Antibody mutations against an archaeal PadR protein

An arginine, with a long aliphatic stem and a charged tip, stands out among the leucines of a mostly helical site on the target, a transcription regulator PadR N-terminal domain-containing protein from a Heimdallarchaeota archaeon. Nothing here is measured in a lab: both the structures and the outcomes are computed predictions.

Target: MDELEDQYSKWKGQLNRGLIEFVTLLLLRKERHGYDILQLIRANIPVAEEIADGPIYALLSRLKHRGFLSSKLLQKQGKNRRYFSLTSSGVNLLQKMLQDWEIITSAIGEFQDISES

Starting antibody Fv: VH: EVQLQESGPSLVKPSQTLSLTCSVTGDSVSRRSWSWIRKFPGNKLEYMGYIRSNGDTYYHPSLKSRISITRDTSKNQYYLQLNSVTTEDTATYYCARGQLDYWGQGTSVTVSS VL: DIVLTQSPATLSVTPGDSVSLSCRASQSLLISLHWYQQKSHESPRLLIKYGTVLRSGIPSRFSGSGSGTDFTLSINSVETEDFGMYFCQQDDDLPYTFGGGTKLEIK

The two are predicted to dock like this:
């Protein structure tokens, strides 16, 4: 029981590192602020339900620094919030990830169908 | 492999309710969004609406007063209900997985007296 | 509503020809444009996602290009099984919409 839960937790952690970056870019096909991204991930990706705020904001900052995102301050309902969107480099990166995702999911489906008899 | 299959009446009288079932195998109705699309005579496709994994629905504005999309996760099915049909609702109805990557075979529905 | 305009409405070709089908959007979709094939008496079949991503299992003679408002589906060396209807579809904004289609037919 303890060994099962520990191994599952480790696997979830490893999976989330790359997955969250991909999903963040996917969500940013629409302009969004960081908290919106966090809440969408928590609500829709069970393995990432407990992701903390810090990793999301660190990811956004890194992607912006590398030129894949741009940001601007927008005032909504009296609050200034930093909204992010994809640059053209960010769009290109997302399209490469989407292509690889297609290949990965197809391969997993094939592995599930492999017969050993 | 994900498979979808529509079932329901092929003929419905005006003013009645059209009720269709989509039976899903190879995936779970509770894990994804699921859609209804219809194709009118003349090859015009209309996206009717969806139900999300959390149960939230979206309906095309022109249908919002008449449409309901529901599901039964224990049967792995989801449903279309379209009230007060007219001859303009005559179409082939498709169920499809949320990314529209898997479609049912389609079911032809005629609304006529 | 986002309008998708496909052209030409009909394209008559001989097997072996290479063709391009156009889809223009009434506003930017960024990359949220997808291509489907529908043959007679069949369901629509997803070919291309997000403007450029070829779905697994679709022959490599199919390719997609474009972003924003102008999208193209290309078929390099058309085969006899490729004849039928082709639709573009957007999921950038609700309601999701389809183009009017291009019929690819044998000359």
């Amino acid at each position: 029981m303890d060994e099962l839960e520990d191994q599952y937790s480790k696997w979830k952690g490893q999976l989330n590192r790359g997955l969250i970056e991909f999903v963040t870019l996917l969500l940013l096909r629409k302009e969004r602020h960081g908290y919106d991204i966090l809440q969408l991930i928590r609500a829709n990706i069970p393995v990432a339900e407990e992701i903390a705020d810090g990793p999301i904001y660190a990811l956004l900052s890194r992607l912006k620094h590398r030129g894949f995102l741009s940001s601007k301050l927008l005032q909504k309902q009296g609050k200034n919030r930093r909204y992010f969107s994809l640059t053209s480099s960010g769009v290109n990166l997302l399209q490469k990830m989407l292509q690889d995702w297609e290949i990965i999911t197809s391969a997993i489906g094939e592995f599930q169908d492999i017969s050993e008899s | 492999e994900v498979q979808l299959q529509e079932s329901g009446p092929s003929l419905v009288k005006p003013s009645q309710t059209l009720s269709l079932t989509c039976s899903v195998t190879g995936d779970s109705v509770s894990r994804r969004s699921w859609s209804w699309i219809r194709k009118f005579p003349g090859n015009k496709l209309e996206y009717m609406g969806y139900i999300r994994s959390n149960g939230d629905t979206y309906y095309h504005p022109s249908l919002k007063s008449r449409i309901s999309i529901t599901r039964d996760t224990s049967k792995n099915q989801y449903y279309l209900q379209l009230n007060s049909v007219t001859t303009e609702d005559t179409a082939t109805y498709y169920c499809a997985r949320g990314q529209l990557d898997y479609w049912g075979q389609g079911t032809s529905v005629t609304v006529s007296s | 509503d986002i309008v998708l305009t496909q052209s030409p409405a009909t394209l008559s070709v001989t097997p072996g020809d290479s063709v391009s089908l156009s889809c223009r959007a009434s506003q930017s979709l960024l990359i949220s444009l997808h291509w489907y094939q529908q043959k007679s008496h069949e369901s629509p079949r997803l070919l291309i996602k997000y403007g450029t991503v070829l779905r697994s299992g679709i022959p490599s003679r199919f390719s997609g290009s474009g972003s924003g408002t102008d999208f193209t589906l290309s078929i390099n060396s058309v085969e006899t099984e490729d004849f039928g209807m082709y639709f573009c579809q957007q999921d950038d904004d609700l309601p999701y919409t389809f183009g009017g289609g291009t019929k690819l037919e044998i000359k």

The prefixes H: and L: mark the antibody's heavy and light chains, each numbered sequentially, and unprefixed residues belong to the target. Each design is made from and compared with the parent sequence, the best so far.

1. Q: L:Ile31 in CDR-L1 rests against Arg29, Leu94 and Gln95, while L:Arg55 in CDR-L2 grazes Glu102. What does L:I31G/L:R55N do?
A: It ranks far lower, and no reliable complex emerges. Glycine removes a well-packed side chain, probably a greater loss than the marginal arginine.

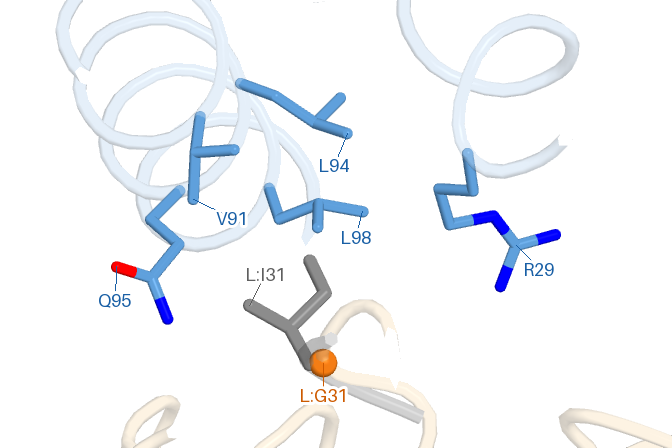
L:I31G overlaid on the parent's pose, with the old side chain gray, the new residue orange, and target residues including Arg29, Leu94 and Gln95 blue. The close-ups each come from a single predicted structure, whose polar contacts are dashed; only those that persist from model to model count as bonds in the text.

2. Q: H:Ser53 makes no lasting contact. In CDR-L2, L:Thr52 hydrogen-bonds to Gln95 and L:Leu54 brushes Glu102. How does H:S53K/L:T52S/L:L54R fare?
A: It is predicted to be tolerated, with about the same rank, and the parent sequence stays. Serine keeps a hydroxyl and the Gln95 bond. The lysine does not engage the target and the arginine only skims Gln99 and Glu102, which may explain the indifference.

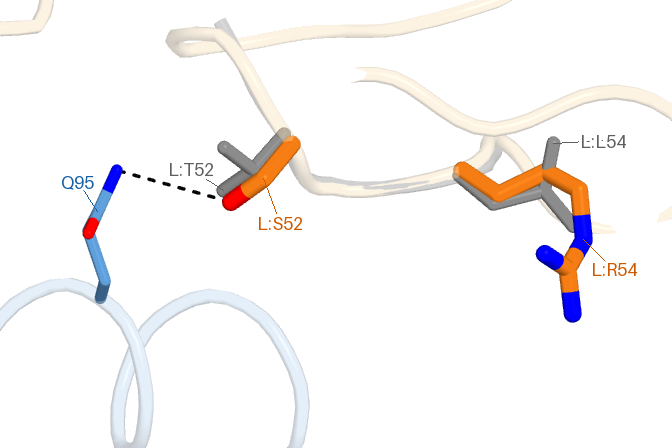
L:T52S/L:L54R with Gln95.

3. Q: L:Tyr50 in CDR-L2 lies against Leu98 and hydrogen-bonds through its backbone to Gln95. L:Asp92 in CDR-L3 holds Lys30 by a salt bridge and a backbone hydrogen bond. What follows from L:Y50K/L:D92T?
A: Predicted affinity decreases sharply. The antibody has no dependable placement, plausibly because aromatic packing and a charge pair disappear together.

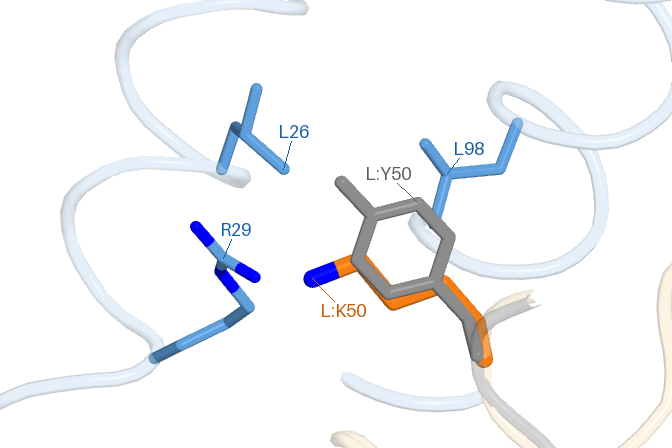
L:Y50K overlaid on the parent's pose, with Leu26, Arg29 and Leu98.

4. Q: L:Ile31 contacts Arg29, Leu94 and Gln95, and L:Ser56 in CDR-L2 hydrogen-bonds to Glu102 and Ser106. Where does L:I31F/L:S56N rank?
A: It scores far below the parent sequence. With no trustworthy structure, crowding by either larger side chain is only a guess.

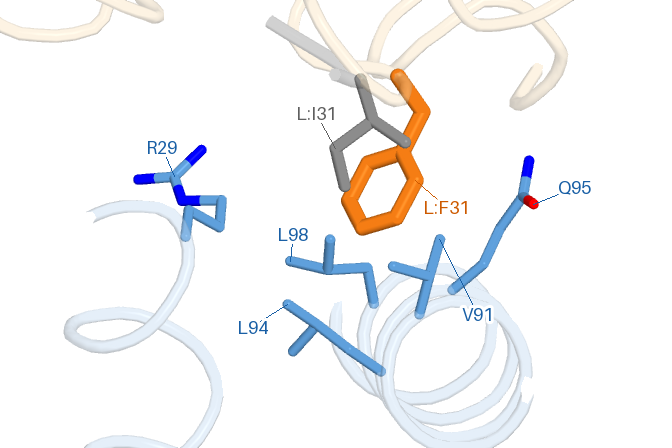
L:I31F with Arg29, Val91, Leu94 and Gln95.

5. Q: L:Tyr50 meets Leu98 and Gln95, whereas L:Leu54 hardly reaches Glu102. What is the effect of L:Y50F/L:L54I?
A: The design ranks higher and becomes the parent sequence. L:Phe50 keeps the tyrosine's contacts, and the backbone of L:Ile54 hydrogen-bonds to Gln99. Either that bond or a less polar ring beside Leu98 could account for the gain.

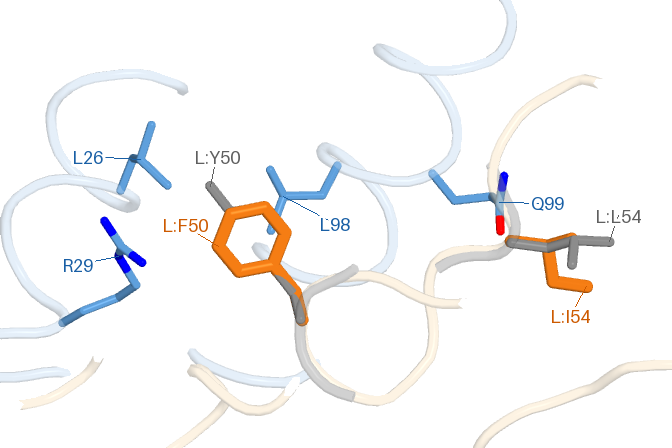
L:Y50F/L:L54I with Leu26, Arg29, Leu98 and Gln99.

6. Q: L:Ile31 sits against Arg29, Leu94 and Gln95, L:Thr52 now just skims Gln95 and Gln99, and L:Ile54 bonds to Gln99. What about L:I31L/L:T52H/L:I54Y?
A: It is predicted to weaken binding greatly, and its contacts cannot be read reliably. Altered branching at L:31 or the new rings in CDR-L2 may spoil the fit.

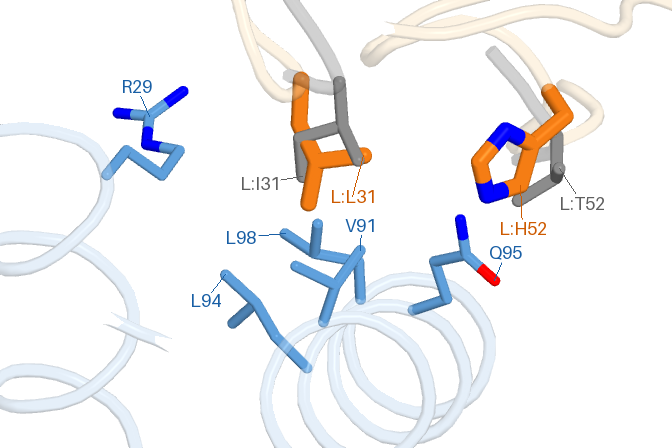
L:I31L/L:T52H with Arg29, Leu94, Gln95 and Leu98.

7. Q: L:Ser32 in CDR-L1 grazes Arg29, L:Gly51 in CDR-L2 has no stable contact, and L:Asp92 pairs with Lys30. How does L:S32D/L:G51A/L:D92R compare?
A: Predicted affinity increases, and all three mutations carry forward. L:Asp32 lies against Arg29 and forms a salt bridge with it. L:Arg92 hydrogen-bonds to the Arg29 backbone and keeps its own backbone bond to Lys30, whose salt bridge passes to L:Asp93. L:Phe50 gains Arg29, L:Ile31 loses Leu94, and L:Ala51 brushes Gln95. Giving both basic residues an acidic partner is the likely benefit, though no mutation is isolated.

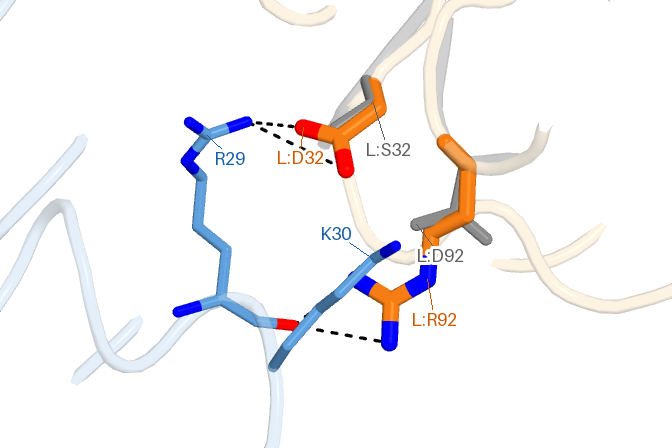
L:S32D/L:D92R with Arg29 and Lys30.

8. Q: L:Ile31 touches Arg29 and Gln95, L:Ile54 bonds to Gln99, and L:Arg55 skims Glu102. What does L:I31E/L:I54Y/L:R55A do?
A: It is predicted to be severely damaging, leaving no credible complex. Although Arg29 is near, glutamate may be a poor substitute for nonpolar packing; the other mutations could also contribute.

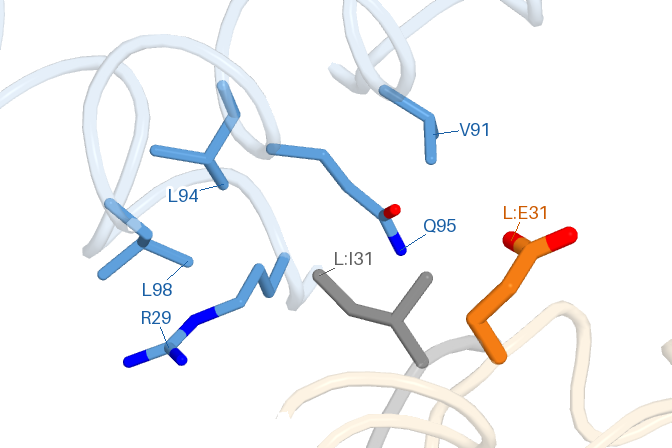
L:I31E with Arg29, Val91, Leu94 and Gln95.

9. Q: L:Leu30 in CDR-L1 nestles against Arg29 and Val91, and L:Asp32 pairs with Arg29. What happens with L:L30I/L:D32G?
A: The design ranks far lower. Isoleucine scarcely reaches the leucine's partners, glycine makes no lasting contact, and L:Asp93 loses its bridge to Lys30. Looser packing and lost charge pairs probably both matter.

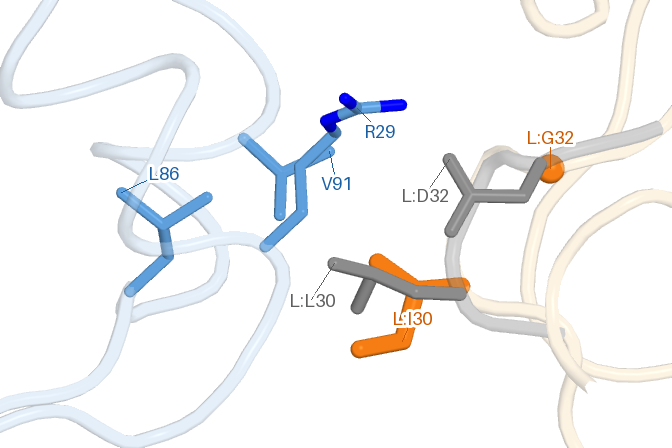
L:L30I/L:D32G with Arg29, Leu86 and Val91.

10. Q: H:Arg32 in CDR-H1 has no stable contact, while framework residue L:Lys49 forms a salt bridge with Glu102. How does H:R32N/L:K49Y fare?
A: It is predicted to strengthen binding and becomes the parent sequence. L:Tyr49 both hydrogen-bonds to Glu102 and lies against it, and L:Phe50 reaches Leu26, although L:Ser56 gives up some contact with Glu102. A ring with a hydroxyl may suit this spot better than a flexible charge. H:Asn32 stays disengaged, but an indirect contribution remains possible.

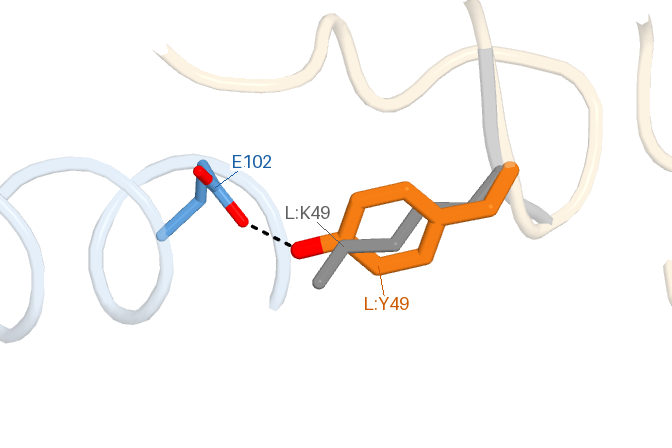
L:K49Y with Glu102.

11. Q: L:Ile31 contacts Arg29 and Gln95, L:Tyr49 bonds to Glu102, and L:Ser56 bonds to Glu102 and Ser106. What follows from L:I31F/L:Y49F/L:S56L?
A: Predicted affinity decreases steeply. L:Phe31 adds Val91 and Leu94, but L:Phe49 and L:Leu56 pack without side-chain hydrogen bonds. L:Phe50 loses Leu26, and L:Arg92 no longer rests on Lys30. The added nonpolar bulk apparently cannot repay these losses.

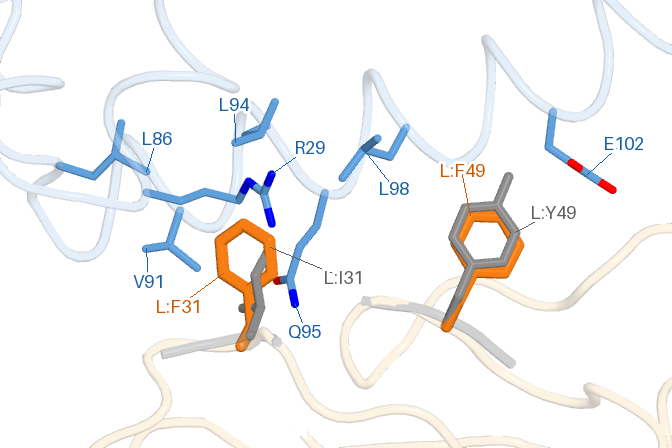
L:I31F/L:Y49F with Arg29, Val91, Leu94 and Glu102.

12. Q: L:Thr52 leans on Gln95, and the L:Ile54 backbone bonds to Gln99. Where does L:T52V/L:I54R rank?
A: It scores about level with the parent sequence, which is retained. L:Val52 contacts Gln95 and Gln99 and takes over the backbone bond to Gln99, while L:Arg54 merely brushes Glu102. L:Ile31 regains Leu94 and L:Phe50 loses its Gln95 bond, so the changes seem to cancel.

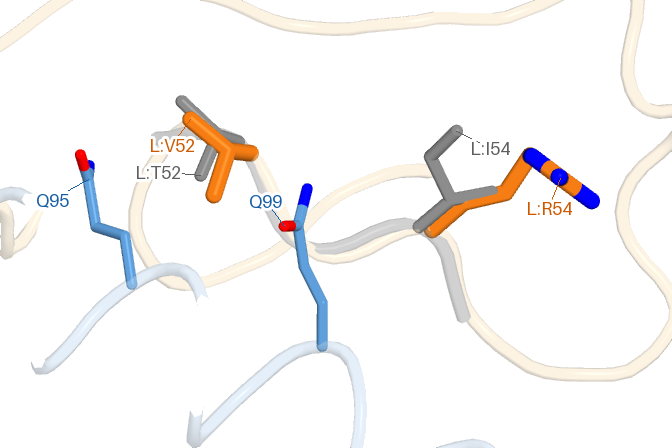
L:T52V/L:I54R with Gln95 and Gln99.

13. Q: L:Ile31 meets Arg29 and Gln95, while L:Phe50 sits against Leu26, Arg29 and Leu98 and bonds to Gln95. What about L:I31F/L:F50Y?
A: It ranks far lower. L:Phe31 again adds Val91 and Leu94, and L:Ser56 settles against Glu102, but L:Tyr50 loses Leu26 and L:Thr52 loses Gln95. The bulk at L:31 or the restored hydroxyl may displace neighboring contacts.

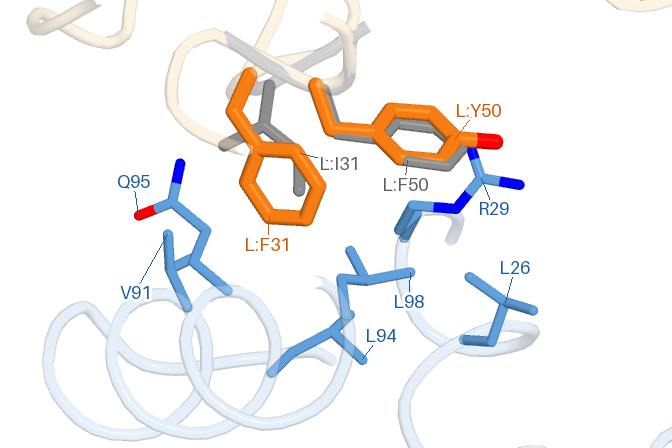
L:I31F/L:F50Y with Leu26, Arg29, Gln95 and Leu98.

14. Q: L:Asp32 pairs with Arg29, and L:Thr52 rests on Gln95. What is the effect of L:D32L/L:T52S?
A: It is predicted to be highly damaging, with no reliable placement. Since L:T52S is tolerated in design 2, the likelier cause is leucine depriving Arg29 of its countercharge.

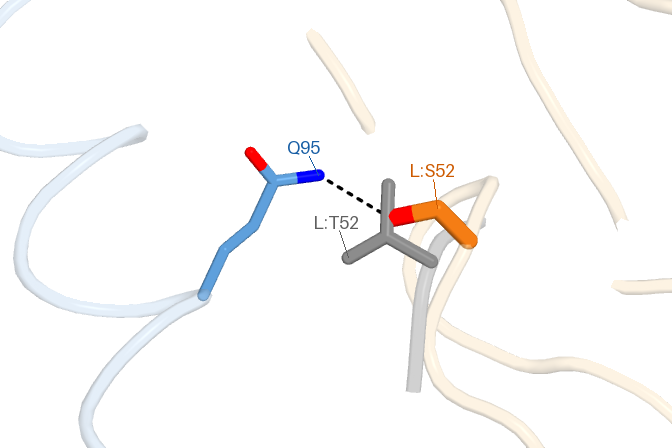
L:T52S with Gln95.

15. Q: L:Ile31 and L:Phe50 both contact Arg29 and Gln95, and the ring also reaches Leu26 and Leu98. How does L:I31E/L:F50Y compare?
A: The design scores far below the parent sequence and yields no dependable structure. Both mutations add polarity near the target's leucines, where shedding water could be costly.

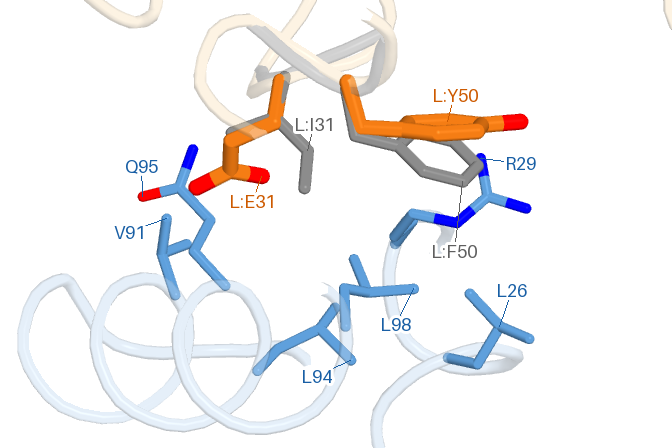
L:I31E/L:F50Y overlaid on the parent's pose, with Leu26, Arg29, Leu94 and Leu98.

16. Q: L:Leu30 lies against Arg29 and Val91, and L:Ser56 bonds to Glu102 and Ser106. What does L:L30I/L:S56D do?
A: It is predicted to weaken binding greatly. As in design 9, L:Ile30 makes only glancing contact and L:Asp93 loses its Lys30 bridge, suggesting that leucine's shape matters. L:Asp56 keeps the Ser106 bond and the backbone bond to Glu102, but loses the side-chain bond to that glutamate and may repel it.

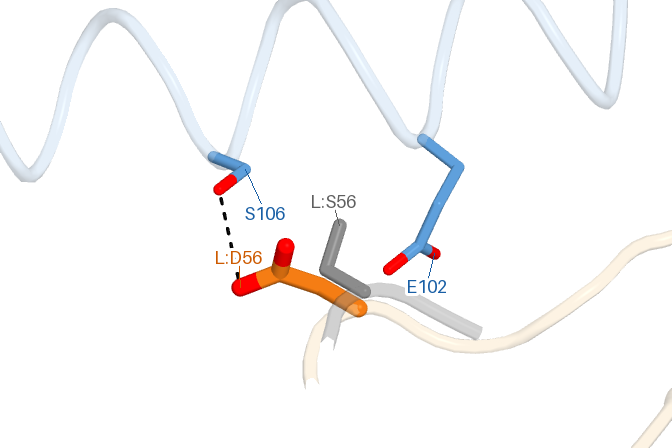
L:S56D with Glu102 and Ser106.

17. Q: L:Thr52 touches Gln95, its neighbor L:Val53 covers Leu98 and Gln99, and L:Ser56 bonds to Glu102 and Ser106. What happens with L:T52G/L:V53I/L:S56F?
A: It ranks lower. L:Ile53 keeps valine's contacts, but L:Gly52 only skims the glutamines, L:Ile54 loses its Gln99 bond, and L:Phe56 trades side-chain hydrogen bonds for packing against Ser106. The thinner polar network is a plausible cause.

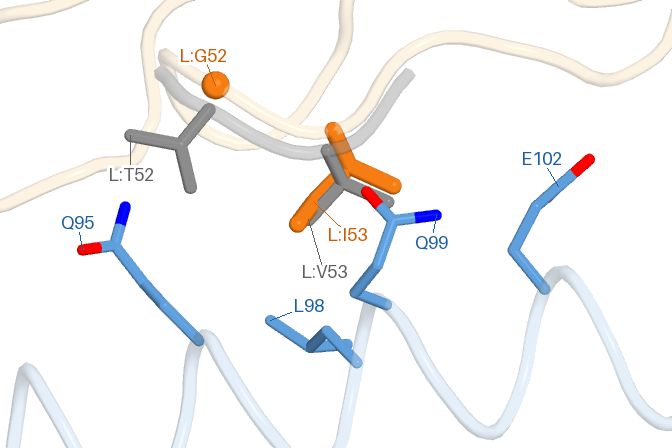
L:T52G/L:V53I with Gln95, Leu98, Gln99 and Glu102.

Design 10 is the best overall, ranking far higher than the start with a confidently modelled interface. It carries H:R32N/L:S32D/L:K49Y/L:Y50F/L:G51A/L:L54I/L:D92R.

Final sequence: VH: EVQLQESGPSLVKPSQTLSLTCSVTGDSVSRNSWSWIRKFPGNKLEYMGYIRSNGDTYYHPSLKSRISITRDTSKNQYYLQLNSVTTEDTATYYCARGQLDYWGQGTSVTVSS VL: DIVLTQSPATLSVTPGDSVSLSCRASQSLLIDLHWYQQKSHESPRLLIYFATVIRSGIPSRFSGSGSGTDFTLSINSVETEDFGMYFCQQDRDLPYTFGGGTKLEIK

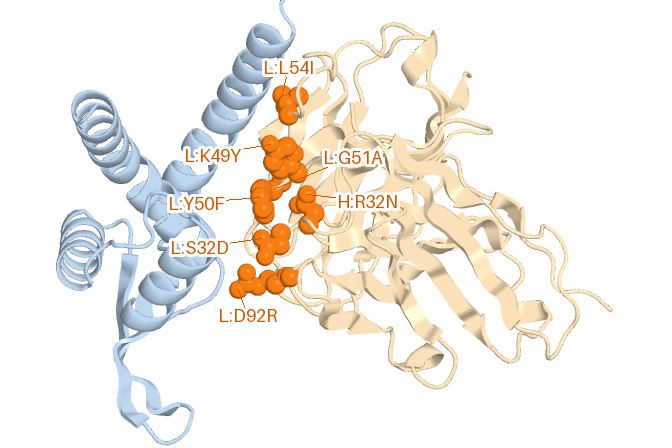
The final complex, with the target pale blue, the antibody pale orange and side chains that differ from the start as orange spheres.

The predictions favor an interface carried by the light chain, although mutations always come in groups, so single-position preferences are inferences. Arg29 and Lys30 are best served by the acids L:Asp32 and L:Asp93, with L:Arg92 alongside. Nonpolar packing comes from leucine at L:30, isoleucine at L:31, phenylalanine at L:50 and valine at L:53. Around Glu102 and Ser106, the predictions favor the hydroxyls of L:Tyr49 and L:Ser56. There is more freedom at L:52, which accepts serine or valine, and at L:54, which accepts arginine. The changes to avoid are replacing L:Ile31 or L:Ser56, putting isoleucine at L:30 and removing the acid at L:32, since every design that makes one ranks lower, even when it adds contacts.